Mutations in a minibinder against barnacle lymphocyte antigen 75

The starting design is an 84-residue minibinder that rests its third and fourth helices, and the loop after them, against lymphocyte antigen 75 from Amphibalanus amphitrite. All structures and binding effects here are model predictions, so experiments might show something different.

The target, possibly one domain of the full protein: MLGPNTWIVLFLATRAALGCPNSQWLATGDDDCFLPLPPSMANVTADDALEICHDIEATSSLPEILDDEDQQMVHELSGGSNIWLGLRRSSSTSAWVWPSGKAAIFTKWANEQPVQGDENCVYMNFAQGAWYNSYCNSGSDTNIALCYVKWKEEMDKQ

The starting design: MSAEEQVREIILEAARRKGVDDPEEVYESFSRSPLHRLAVAYAAAGKVRTPSELREAFERLAKKAKWKDPEDREAQREFIELLE

Folding the sequences together gives this model.
Amino acid sequence: MLGPNTWIVLFLATRAALGCPNSQWLATGDDDCFLPLPPSMANVTADDALEICHDIEATSSLPEILDDEDQQMVHELSGGSNIWLGLRRSSSTSAWVWPSGKAAIFTKWANEQPVQGDENCVYMNFAQGAWYNSYCNSGSDTNIALCYVKWKEEMDKQ
Amino acid sequence: MSAEEQVREIILEAARRKGVDDPEEVYESFSRSPLHRLAVAYAAAGKVRTPSELREAFERLAKKAKWKDPEDREAQREFIELLE
């Protein structure tokens, strides 16, 4: 018969097998989990969007896009709205990094983007899926939030 | 109990506590608003189980986000008051 330590291992394996935090999240084939916030919740800043996502699920962030498949999925999930991405830099001269800490190697910057200055957050526009930088703490009545977590990776850190 | 059922019971409890004539109509109105989807997300995450906890979540949201439609902004204020 299985011992108490086996029960703990089975419990952890069951949690790691879950695709997303709960049934409200949209699962994709790469362990990506998305929670779209209501599109009528406009005027959210990038900073506030991130804080709302953390308030719902502490390990979540804004979407990370590492390849064209990620780009296409996030663009489809935007639902015709501009959407905040997780890409940020700490200053106008710093590298762009994702919430995972990965550098932005794959990009879809719009023509003449990113612009110089203190616009250190990024959104995807709905029309072409192109990326623009913007202020992190200024609202936009066209930008919406989509929460993102790679759930299996987060469970493996425990 | 599903997260949607949990949210329903929270709203009905708050409405009964306030003595409204038709608590089911209050819940139906809530369920048509975008606030319902957020409440369900908080309940599914285990963050809210009581009217007081849901009120606190909506108060945090009110400080951070503004709804496009004035009706949704007014609904948020009304449901925060219901949950007091």

On the binder's third helix, Pro34 and Leu38 lie against target Pro38, Arg37 hydrogen bonds to the backbone of target Pro36, and Tyr42 meets target Asp55 and Ile56. From the fourth helix, Arg60 and Lys64 form salt bridges with target Asp55 and Glu51, respectively. The binder's loop from Lys66 to Lys68 pairs backbone to backbone with target Ser40 and Ala42. Each candidate is made from the parent, the best design so far, and compared with it.

The first candidate has alanine in place of Trp67, a loop residue resting on target Pro38, Ser40 and Met41. It ranks worse than the parent. Alanine only grazes target Ala42 and Asn43, the backbone bond of binder Lys66 slips from target Ala42 to Asn43, and that of binder Lys68 to target Ser40 disappears. The broad indole probably keeps the two loops in register.

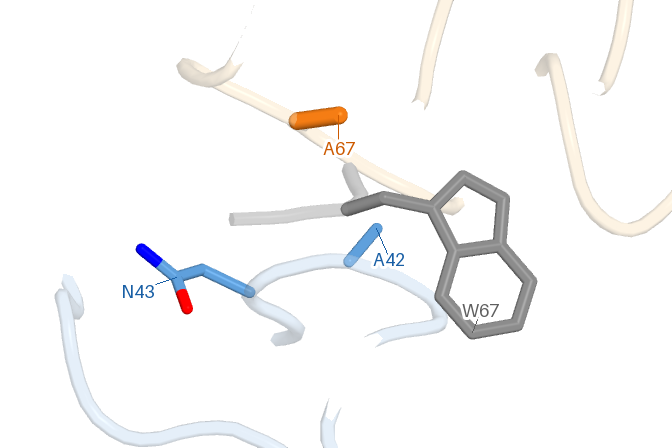
Alanine in place of Trp67 near target Ala42 and Asn43, with the old binder laid onto the new pose, the old side chain gray, the new one orange and target residues blue. Dashes in these pictures mark polar contacts in a single prediction; the description keeps to bonds found in a majority of the models.

Next comes leucine in place of Ala41, which sits on the third helix and scarcely reaches target Leu35 and Ile56. This candidate comes out far ahead in the prediction and becomes the parent. Leucine packs against both residues and target Gln24, apparently filling a largely nonpolar space. Binder Arg37 also gains contacts with target Gln24 and Pro38, while binder Pro34 and Ala44 lose their packing on target Pro38 and Asn22.

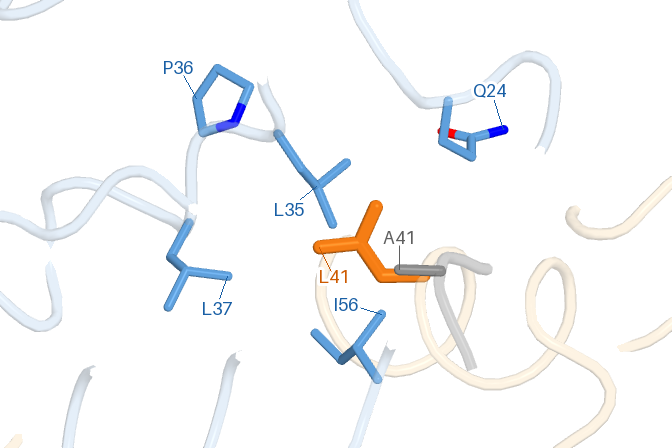
Leucine in place of Ala41, with target Gln24, Leu35 and Ile56.

On the same helix, a candidate puts isoleucine in place of Leu38, which lies against target Pro38. It outperforms the parent in silico, and the mutation is carried forward. Isoleucine meets the same proline, so the contacts do not explain the gain, though its different branching may fit the ring better.

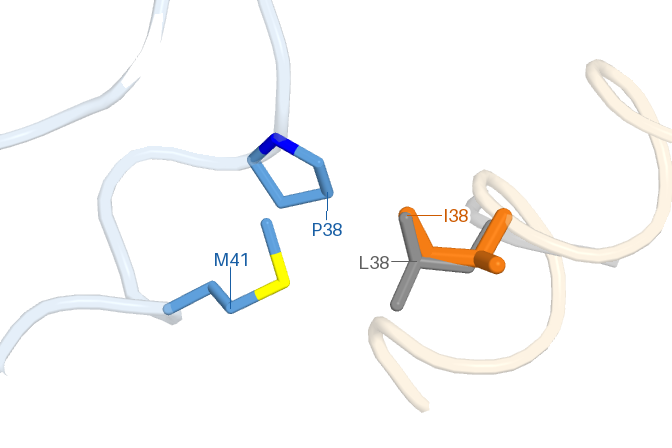
Isoleucine in place of Leu38, beside target Pro38 and Met41.

Arginine in place of Lys68 alters a loop residue that lies on target Ser40 and Ala42 and shares a backbone hydrogen bond with the serine. The candidate ranks about level with the parent, which stays. Arginine keeps those contacts and adds a hydrogen bond to the backbone of target Pro39. Either long, positive side chain seems to serve.

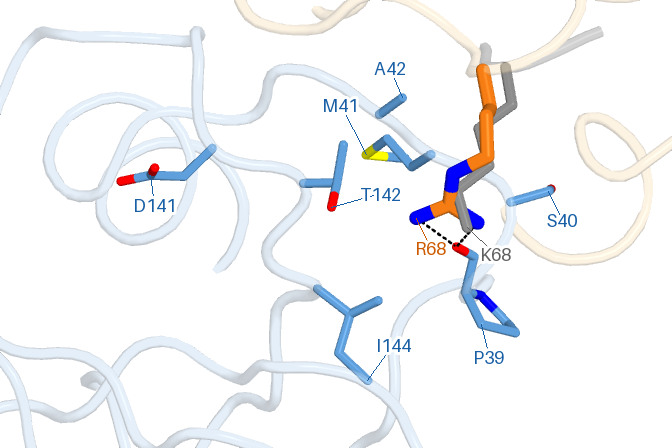
Arginine in place of Lys68, with target Pro39 to Ala42 and Asp141.

Another candidate carries glutamine in place of Trp67, whose ring covers target Pro38, Ser40 and Met41. It underperforms in silico. Glutamine merely brushes target Ser40, binder Lys68 loses its hold on that serine, and binder Leu41 no longer packs against target Ile56. Like alanine, a flexible amide presumably lacks the wide nonpolar face that suits proline and methionine.

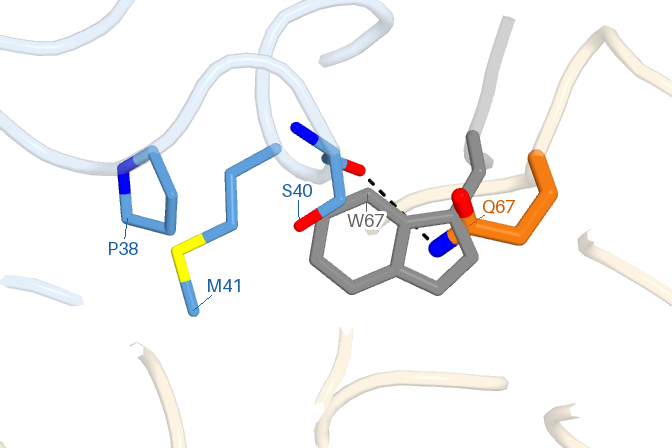
Glutamine in place of Trp67, near target Pro38, Ser40 and Met41.

Two mutations then come together, arginine in place of Leu61 and isoleucine in place of Lys66. In the parent, the leucine packs from the fourth helix against target Met41 and Ile52, and the lysine lightly touches target Ser40 to Ala42. The pair ranks far worse. Arginine keeps target Ile52 but loses Met41, isoleucine makes a backbone bond with target Ala42, and binder Lys64 comes off target Ile52. Putting a charge on a nonpolar patch is a plausible cause, but neither mutation is tested alone.

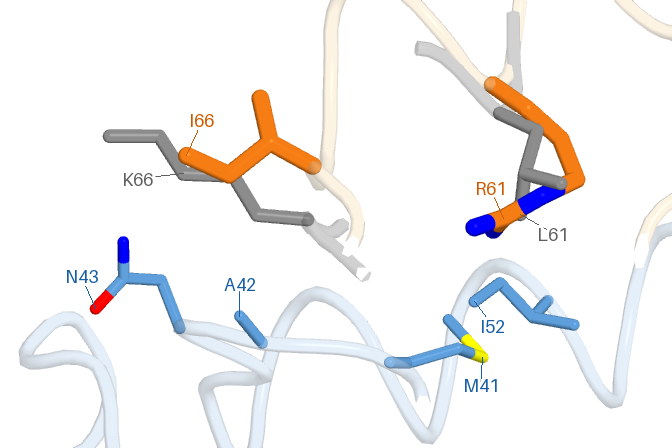
Arginine in place of Leu61 and isoleucine in place of Lys66, with target Met41, Ala42, Asn43 and Ile52.

In the loop between the third and fourth helices, glutamine goes in place of Lys47, which only skims target Asp55 and Ile56. The prediction puts this candidate far behind. Glutamine skims the same residues, yet the binder shifts on the target. The local contacts do not account for this; the lysine's charge may help position the binder near the acidic target helix.

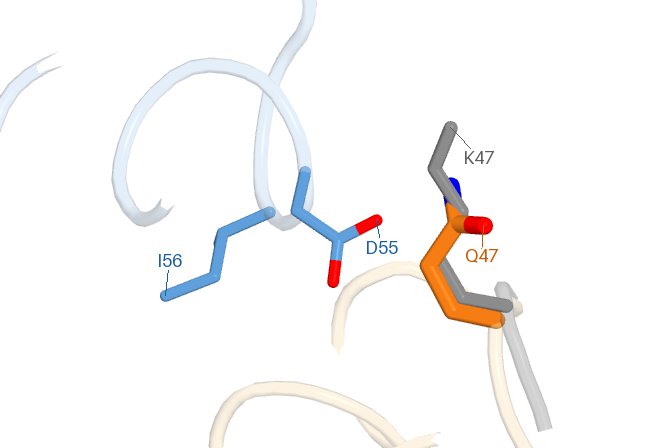
Glutamine in place of Lys47, beside target Asp55 and Ile56.

The next candidate combines phenylalanine in place of Ile38 with tyrosine in place of Leu41. The isoleucine rests on target Pro38, and the leucine on target Gln24, Leu35 and Ile56. It ranks better and becomes the parent. Phenylalanine reaches target Leu37, Ile52 and Ile56 as well as Pro38, while tyrosine keeps the leucine's partners and adds a hydrogen bond to the backbone of target Pro36. Binder Ala44 and Arg60 gain packing on target Asn22 and Asp55, respectively. The rings likely fill the nonpolar surface between the target's loop and helix more completely, although the credit cannot be divided between them.

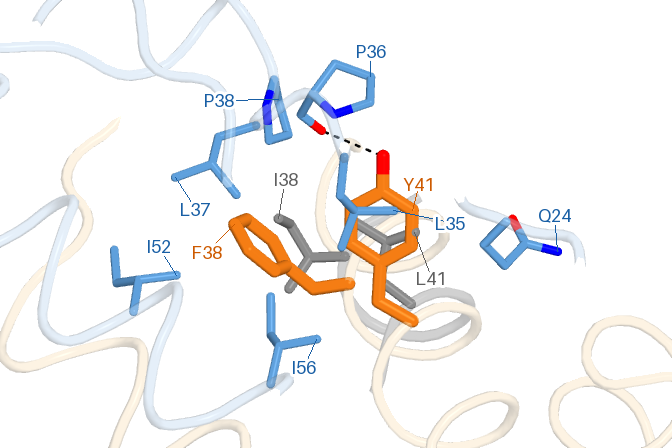
Phenylalanine in place of Ile38 and tyrosine in place of Leu41, with target Gln24, Leu35 to Pro38, Ile52 and Ile56.

Lysine in place of Tyr42 changes a third-helix residue that hydrogen bonds to target Asp55 and lies across Asp55 and Ile56. This candidate underperforms by a wide margin in silico. Lysine bonds to the aspartate's backbone but does not reproduce the packing. Binder Phe38 loses target Leu37, Pro38 and Ile52, though binder Leu61 gains target Met41. The tyrosine ring seems to help seat the helix in a way that a complementary charge cannot.

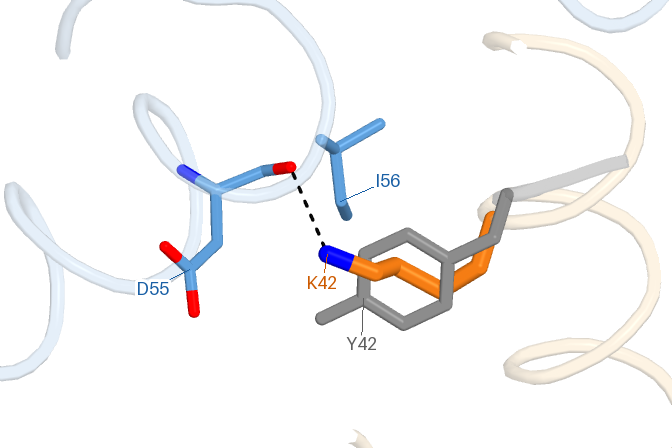
Lysine in place of Tyr42, next to target Asp55 and Ile56.

Alanine is then tried in place of Lys68. In this parent, the lysine lies along target Ser40, Met41, Ala42 and Asp141 and hydrogen bonds to the backbones of target Pro39, Ser40 and Asp141. The result ranks far worse. Only the backbone pairing with the serine survives, although binder Tyr41 picks up packing on target Pro36. Since arginine is tolerated in an earlier parent, the position probably needs length and a positive, hydrogen-donating tip.

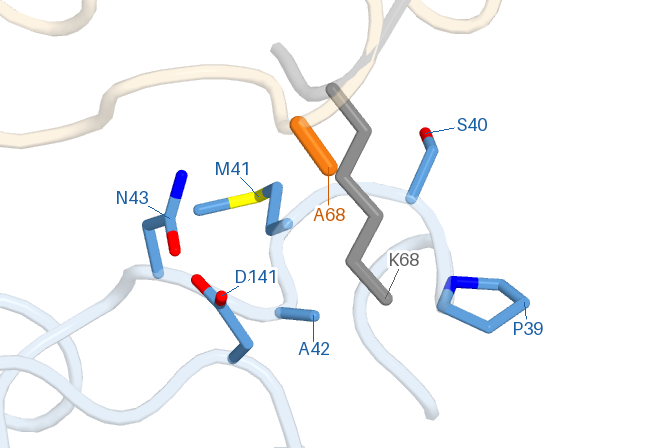
Alanine in place of Lys68, with target Pro39 to Asn43 and Asp141.

On the first helix, a candidate has aspartate in place of Glu4, which makes no lasting contact with the target. Its rank is essentially unchanged, and the parent is kept. Aspartate has no lasting contact either, as might be expected of a conservative change outside the interface. Binder Tyr41 again gains packing on target Pro36, with no evident benefit.

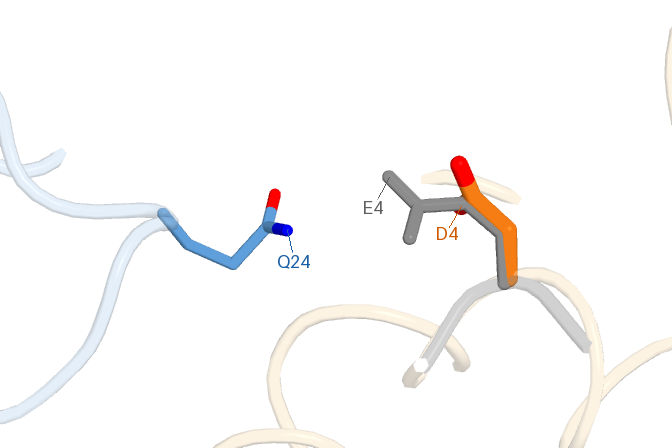
Aspartate in place of Glu4, shown with target Gln24.

Leucine in place of Phe38 is paired with serine in place of Ala44. The phenylalanine spans target Leu37, Pro38, Ile52 and Ile56, and the alanine, further along the third helix, touches target Asn22 and bonds to it through the backbone. Together they come out far behind in the prediction. Leucine retains only the proline, serine hardly meets target Asn22 and Gln24, and binder Lys68 loses its bond to target Pro39 and its packing on Met41 and Asp141. Losing the ring's reach to the target helix is a likely cost, but the serine may contribute too.

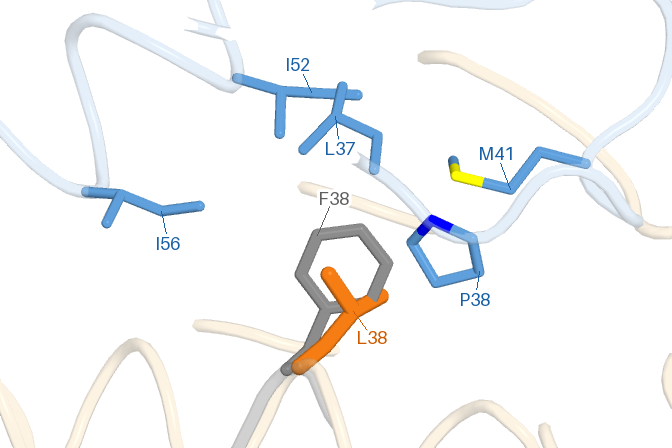
Leucine in place of Phe38, with target Leu37, Pro38, Met41, Ile52 and Ile56.

A further candidate has glycine in place of Tyr41 and threonine in place of Lys64. The tyrosine contacts target Gln24, Leu35, Pro36 and Ile56, while the lysine lies over target Asp48, Glu51 and Ile52 and forms a salt bridge with the glutamate. It ranks far worse. The prediction settles on no reliable placement for the binder, so new contacts cannot be described. Both helices lose a large interface side chain, and glycine may also loosen its helix, but the two mutations' effects cannot be separated.

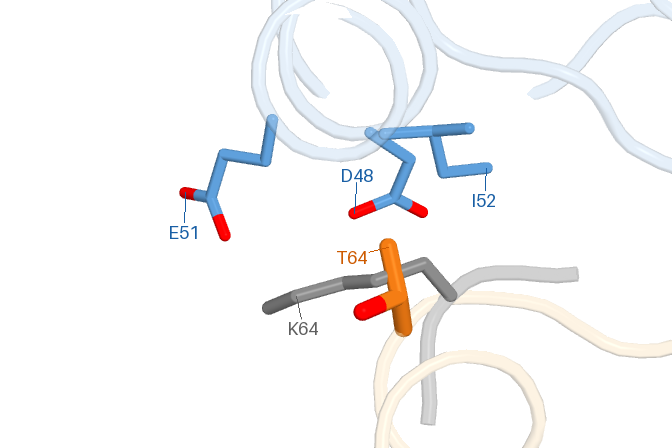
Threonine in place of Lys64, with the candidate laid onto the parent's pose near target Asp48, Glu51 and Ile52.

Serine in place of Ala45 comes with arginine in place of Lys64. The alanine, on the third helix, is in faint contact with target Asn22 and Ile56, and the lysine rests on target Asp48, Glu51 and Ile52. In silico this candidate performs on a par with the parent and is not carried forward. Serine hydrogen bonds to the backbone of target Ile56, and arginine keeps the lysine's packing while moving the salt bridge from target Glu51 to Asp48. This looks like an even trade, though opposing effects could be cancelling.

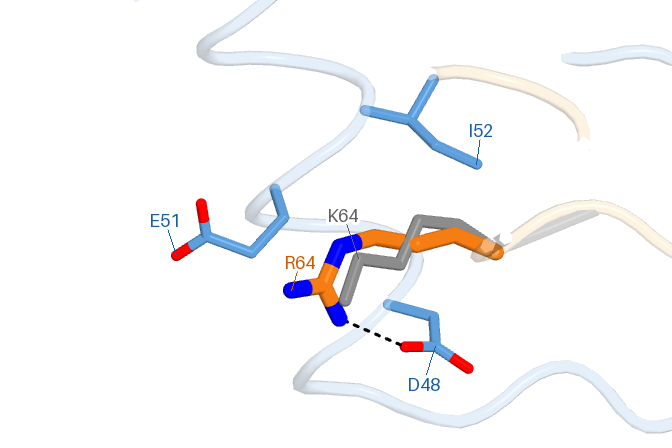
Arginine in place of Lys64, with target Asp48, Glu51 and Ile52.

Another pairing puts threonine in place of Ala44, which contacts target Asn22, and leucine in place of Trp67, which covers target Pro38, Ser40 and Met41. It falls far behind the parent in the prediction. The binder moves, leaving threonine just touching target Pro39 and leucine against target Leu26, and binder Phe38 loses target Leu37, Ile52 and Ile56. The other replacements of the tryptophan suggest that its loss is part of the cause, while threonine may also be too bulky for the alanine's site.

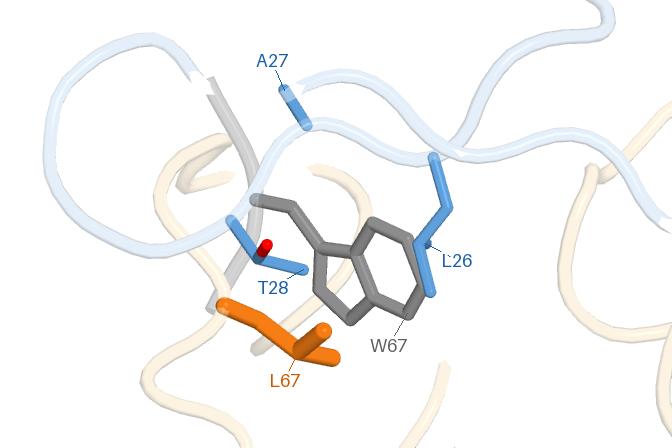
Leucine in place of Trp67, with the old binder laid onto the new pose near target Leu26, Ala27 and Thr28.

The best design overall has phenylalanine in place of the original Leu38 and tyrosine in place of the original Ala41. It ranks far better than the starting design, and its interface is predicted with confidence.

The final sequence: MSAEEQVREIILEAARRKGVDDPEEVYESFSRSPLHRFAVYYAAAGKVRTPSELREAFERLAKKAKWKDPEDREAQREFIELLE

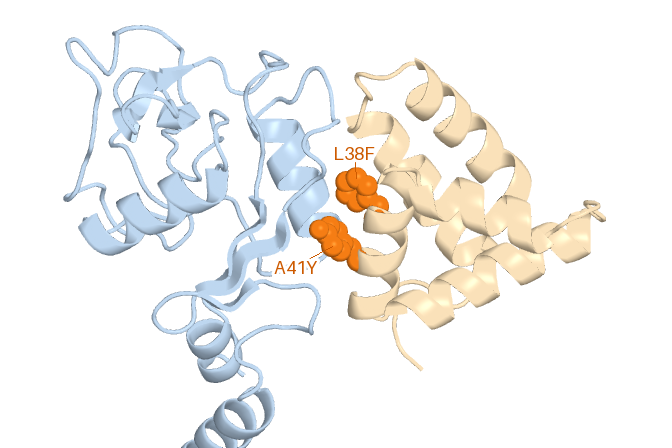
The final complex, with the target pale blue, the binder pale orange and the changed side chains, Phe38 and Tyr41, as orange spheres.

The predictions favor a binder whose third helix covers the nonpolar surface formed by target Leu35, Leu37, Pro38, Ile52 and Ile56. Binder Phe38 with Tyr41 is the best combination tried there, with Tyr42 alongside on target Asp55 and Ile56. In the binder's loop, they favor Trp67 over target Pro38 and Met41, and a long, positive residue at position 68, lysine or arginine, along the target loop around Ser40. Facing the acidic target helix, the favored design keeps Lys47, Arg60 and Lys64, the last of which appears to accept arginine.

The predictions disfavor shrinking binder Trp67 or Lys68, trading the ring of Tyr42 for lysine, and putting glutamine in place of Lys47. With less certainty, because the mutations come in pairs, they also argue against a charge at binder position 61, larger residues at 44, and short side chains at 41 and 64 together.